# Shaping a minibinder for bacteriophage Mu Gp45

The binder covers a stretch of strands and loops on the bacteriophage Mu Gp45 protein, where acidic side chains lie beside a patch of leucine, glycine and tyrosine.

Target sequence: MWMSKRIVATSEKEVAEKGKVTLSDNQLEAGATVTRRNIDSYAPYGYKSVPPVDEDVIMLESNDGAVVLGALSKDEDIESGEVKISSLGGAYIILKNNGDIVLNGLVIDSRGVIQNE

Starting binder, 66 residues: SRASRNHRIRFMIRHMDRMLERGKVDEARGRALDILEAAFNRIKDGADPALVAEFRKKMAALRARQ

Initially, the binder's first helix runs from target Y92 and D77 toward D54 and E55, while its second meets target D25, D54, L88 and G89. All structures and shifts in binding here are computed, and none has been checked by experiment. Each step edits the template, meaning the best binder so far.

## Step 1: H7→Q, F11→R, H15→R and R29→S

How does this variant compare with the starting template?

Result: It probably underperforms. The original residues touch target Y92, S86, L88 and D54, among others. The variant cannot be placed reliably, so contacts cannot tell us which edit hurts.

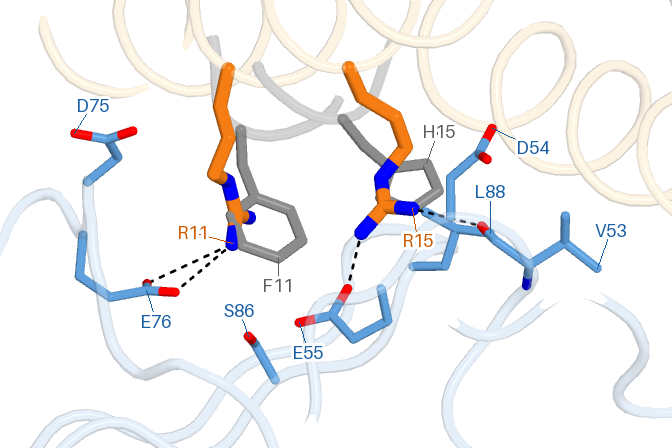
H15→R and F11→R near target S86 and L88, with old side chains gray, new ones orange and target residues blue. The close-ups each come from a single predicted structure, whose polar contacts are dashed; the text counts only contacts that most of the models share.

## Step 2: F11→I and A32→S

Do these edits diminish binding?

Result: No, predicted binding is enhanced, and both enter the template. In the first helix, F11 rests against target S86, whereas branched I11 also reaches K84, G90 and Y92, suggesting a better fit. Position 32 stays marginal in the second helix, though its contribution cannot be separated.

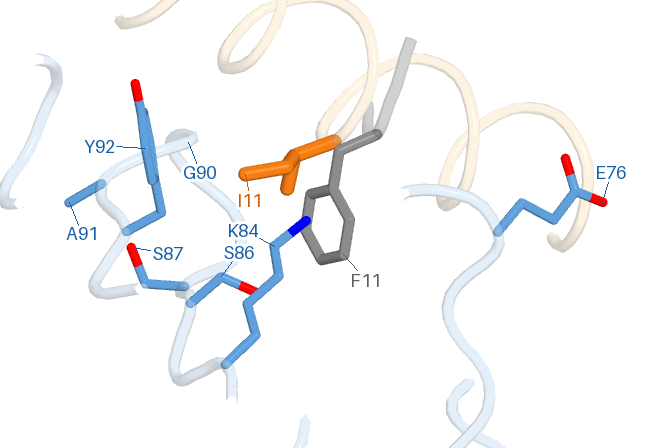
F11→I beside target K84, S86, G90 and Y92.

## Step 3: R8→P and S32→G

If we swap these in, does the binder hold on differently?

Result: Yes, it is predicted to lose some hold. P8 still meets target G90 and Y92, but binder S4 and I11 lose contacts, and G32 has no stable partner. Proline and glycine both tend to destabilize helices, a plausible cause.

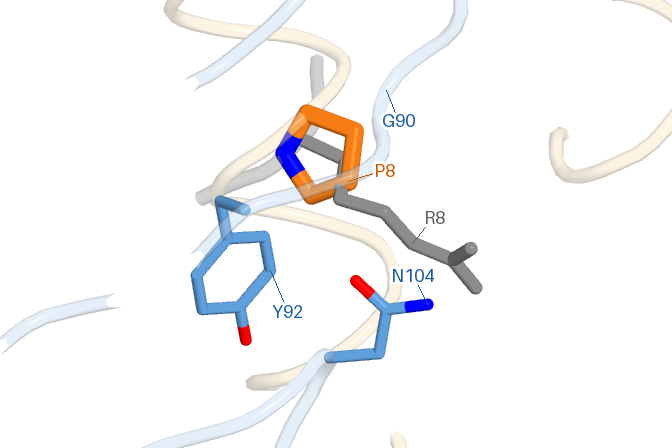
R8→P near target G90, Y92 and N104.

## Step 4: R22→M and A28→V

How does this pair fare against the template?

Result: It probably underperforms by a wide margin. Methionine cannot keep R22's salt bridge to target D54, and valine adds bulk where A28 grazes target T22, L23 and V53. Without a dependable bound structure, the cause remains open.

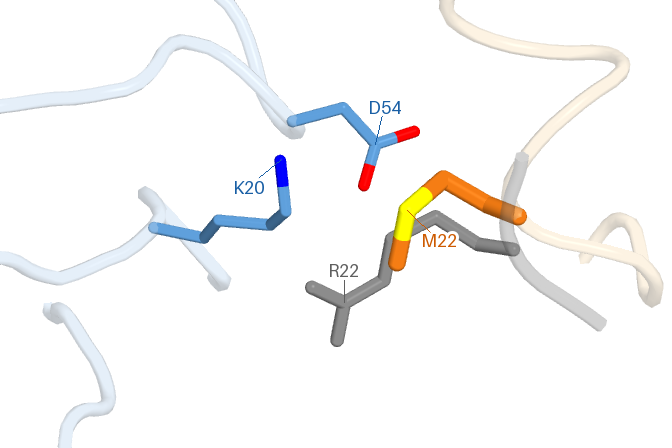
R22→M near target K20 and D54.

## Step 5: S4→A and R18→E

Is binding diminished in this variant?

Result: Yes, predicted binding falls. A4 loses serine's hydrogen bond to the target's N104 backbone. E18 trades salt bridges with target E55 and D56 for one with K74, while sitting near E55, which may repel it.

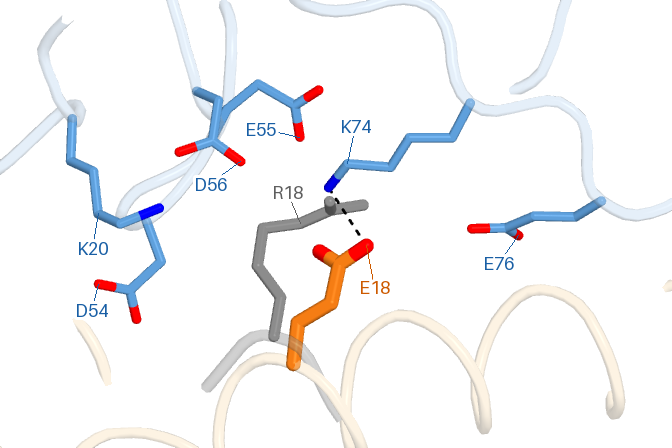
R18→E among target E55, D56 and K74.

## Step 6: H7→Q and H15→Y

Does replacing these histidines change the binder's grip?

Result: Yes, the predicted grip is far weaker. In the template, H7 hydrogen-bonds to target K84, and H15 to the target's V53 backbone while nestling against P52 and L88. Tyrosine may be too large there, but no trustworthy placement emerges to show it.

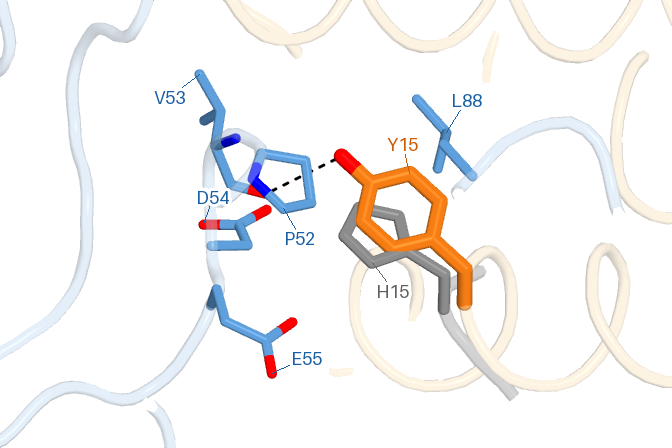
H15→Y near target P52, V53 and L88.

## Step 7: R8→K and R22→S

How do these edits measure up against the template?

Result: They probably outperform it, and both are kept. K8 retains packing against target G90 and Y92 and adds hydrogen bonds to N104 and the G90 backbone. S22 hydrogen-bonds to target D54, suggesting that a salt bridge from this position is dispensable.

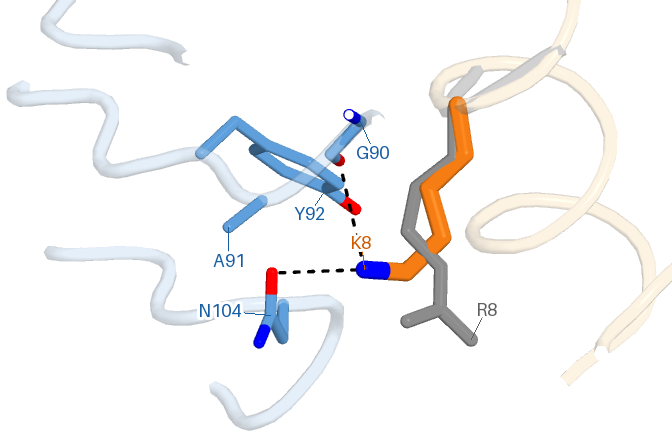
R8→K beside target G90, Y92 and N104.

## Step 8: S4→Y, R10→Y, I11→L and R31→L

Does binding weaken with this set?

Result: Yes, predicted binding drops sharply. The edits remove the charges pairing R10 with target D77 and R31 with target D25, and reshape positions 4 and 11 beside target Y92. The variant's placement is uncertain, and no single edit can be blamed.

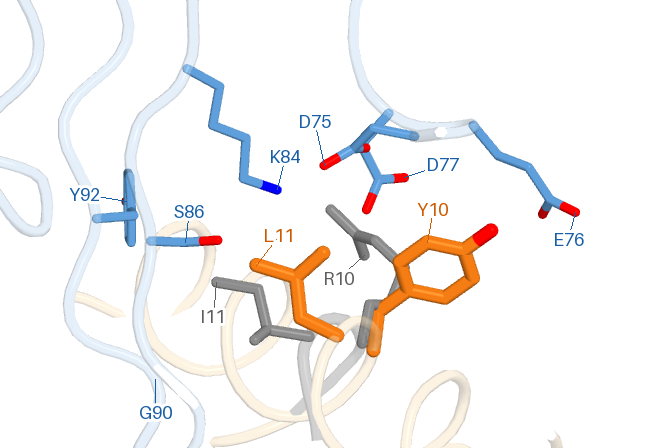
I11→L and R10→Y, overlaid on the template's pose, near target D77, K84 and Y92.

## Step 9: M12→F, E21→A, L36→M and K44→P

With these swaps, does the binder hold on any differently?

Result: Yes, it is predicted to hold on better, and becomes the template. M12 only brushes the target, whereas F12 lies against target G89 and G90; glycines leave backbone exposed, which may suit a flat ring. M36 keeps the contact with target L88, while A21 and loop residue P44 have no lasting partners. The credit belongs to the set.

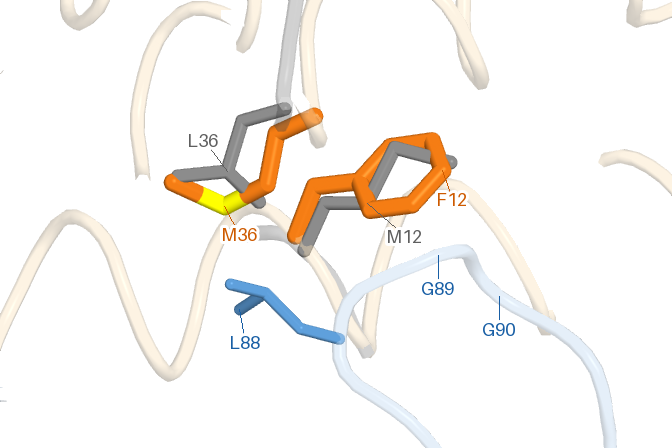
M12→F and L36→M beside target L88, G89 and G90.

## Step 10: R14→Q and M19→K

Where does this variant stand relative to the template?

Result: It probably falls short. Q14 replaces salt bridges to target D75 and D77 with hydrogen bonds. K19 gains a salt bridge to target D54 and a hydrogen bond to the V53 backbone, but binder H15 loses its own bond there, perhaps through competition.

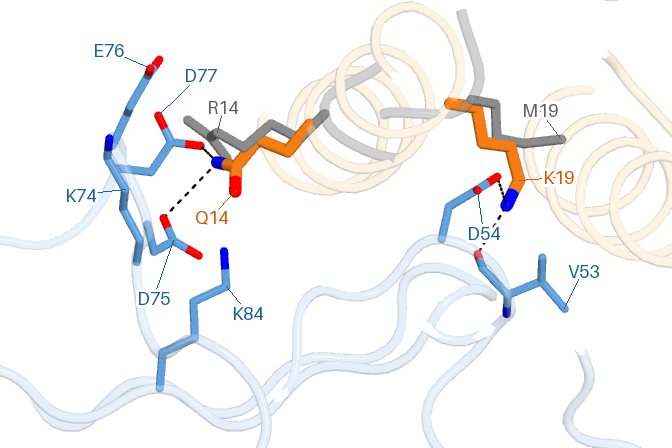
R14→Q and M19→K near target V53, D54, D75 and D77.

## Step 11: F12→W and A28→V

Is binding reduced by these larger side chains?

Result: Yes, greatly, in the prediction. Yet W12 keeps the glycine contacts and hydrogen-bonds to the target's L88 backbone, while V28 settles against target V53. The contacts do not explain the loss.

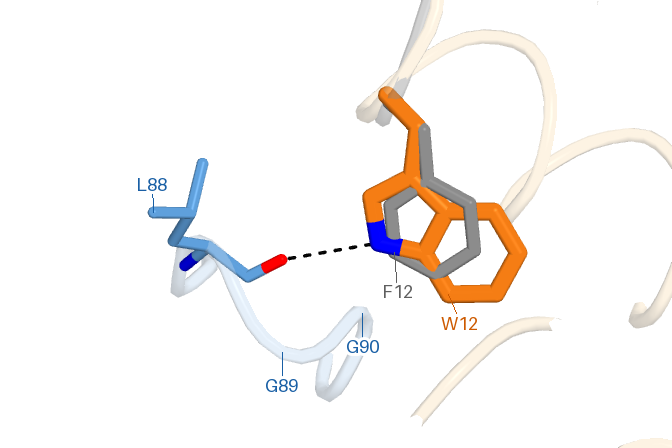
F12→W beside target L88, G89 and G90.

## Step 12: F12→W and R14→Q

If tryptophan comes with glutamine instead, does the hold differ from the template's?

Result: Yes, the binder is expected to lose much of its hold. Q14 gives up the salt bridges to target D75 and D77, W12 leaves target G89, and binder K8 loses its hydrogen bonds. Both tryptophan variants fare poorly, hinting at excess bulk, though neither isolates that edit.

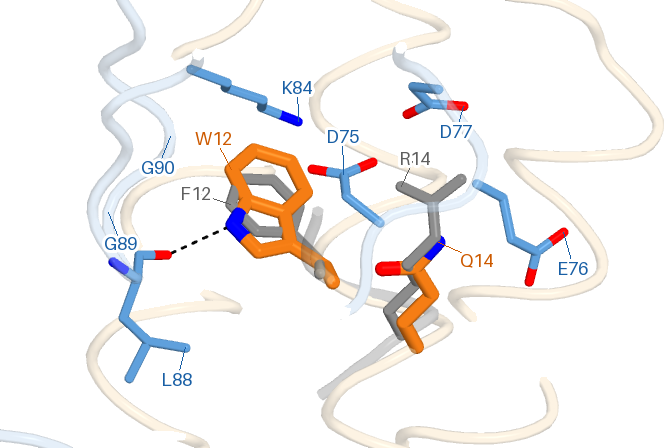
F12→W and R14→Q near target D75, D77, L88 and G90.

## Step 13: R31→L and I35→A

How does editing the second helix here affect the design?

Result: It probably leaves it far behind the template. Leucine cannot reproduce R31's salt bridge to target D25, and alanine has less reach than I35 toward target L88. Either could matter, but the variant has no reliable bound arrangement.

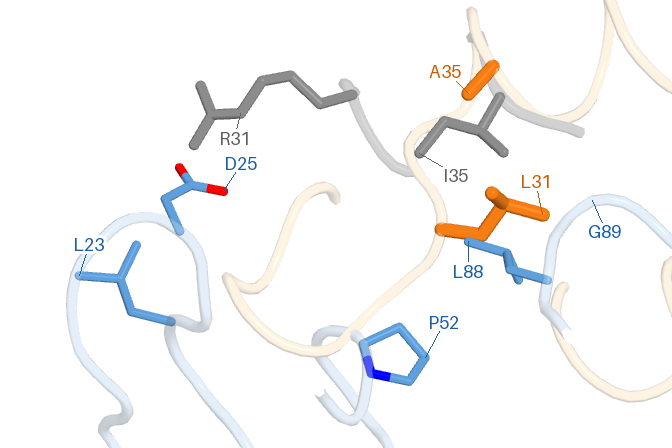
R31→L and I35→A, overlaid on the template's pose, near target D25 and L88.

## Step 14: R10→E and I35→T

Does this pair diminish binding?

Result: Yes, computed binding declines. E10 puts negative charge beside target D77, where arginine makes a salt bridge. T35 still touches target L88, though its polar hydroxyl probably suits leucine less well.

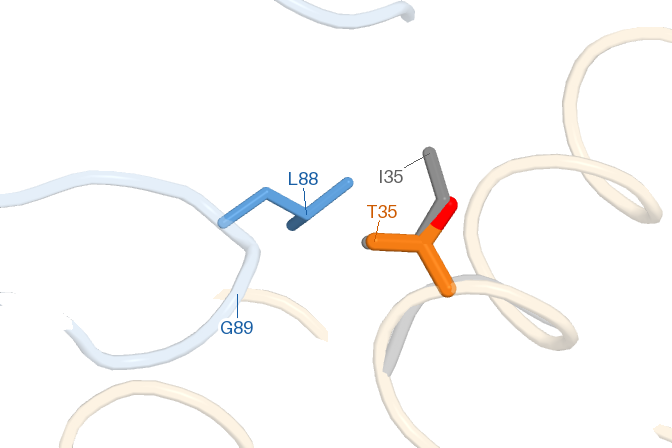
I35→T beside target L88 and G89.

## Step 15: R10→H and F12→V

Does the grip change with these smaller residues?

Result: Yes, the modelled grip loosens. H10 touches target D77 without a salt bridge. V12 merely grazes target L88 and no longer covers G89 and G90, apparently lacking the ring's reach.

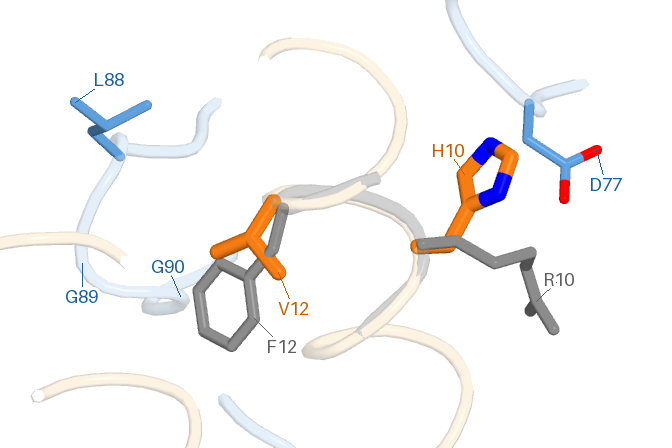
F12→V and R10→H near target D77, G89 and G90.

## Step 16: R14→I and S22→M

How do these nonpolar replacements compare with the template?

Result: They probably underperform. I14 cannot pair with target D75 and D77, and binder R10 also loses its salt bridge. M22 exchanges a hydrogen bond to target D54 for packing against K20. These acidic sites seem to prefer polar partners.

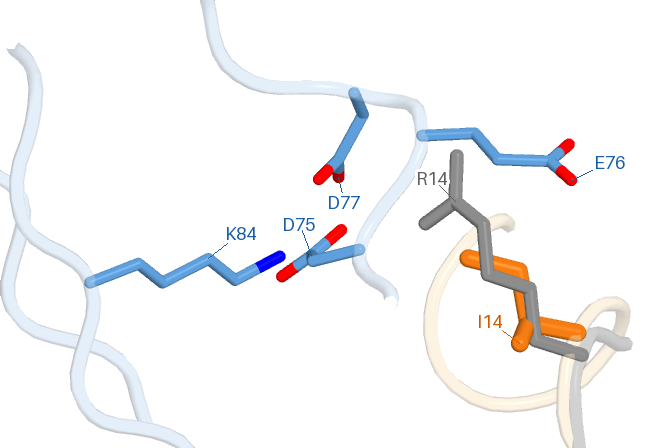
R14→I near target D75, E76 and D77.

## Step 17: S4→A, H7→A, K8→R and H15→Q

Is binding lessened by this combination?

Result: Yes, it is predicted to weaken. A4 loses hydrogen bonds to target Y92 and N104, A7 loses the bond to target K84, and R8 the bond to target N104. Q15 preserves the bond to the target's V53 backbone but leaves P52. These losses may add up.

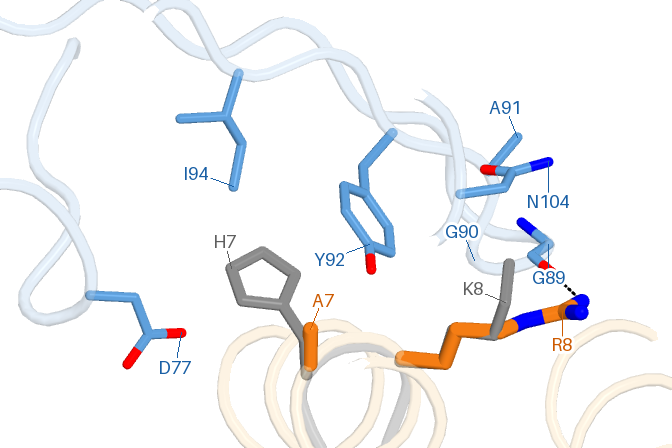
K8→R and H7→A near target D77, G90, Y92 and N104.

## The final design

The best design comes from step 9 and carries R8→K, F11→I, M12→F, E21→A, R22→S, A32→S, L36→M and K44→P. It is predicted to bind far better than the start, with a confidently modelled interface.

Final sequence: SRASRNHKIRIFIRHMDRMLASGKVDEARGRSLDIMEAAFNRIPDGADPALVAEFRKKMAALRARQ

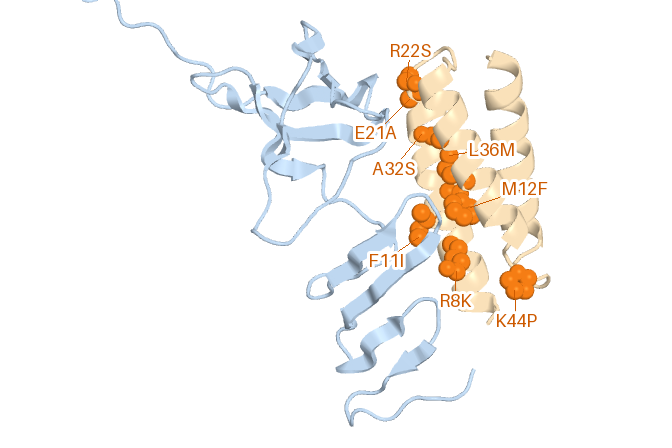
The final complex, with the target pale blue, the binder pale orange and side chains that differ from the start as orange spheres.

## What does Gp45 want from a binder?

The predictions favor positive charge facing the target's acids: binder R10 and R14 at D77, R14 also at D75, R18 at E55, R29 at D54 and R31 at D25. They favor well-sized nonpolar side chains over the neighboring patch, with binder I11 on target G90 and Y92, F12 across the glycines, and I35 and M36 against target L88. Binder S4, H7, K8, H15 and S22 supply hydrogen bonds.

Because the edits come in groups, individual preferences remain inferences. The predictions disfavor acids at binder positions 10 and 18, loss of charge at 14, helix breakers at 8 and 32, methionine at 22, valine at 28, and either tryptophan or valine in place of F12.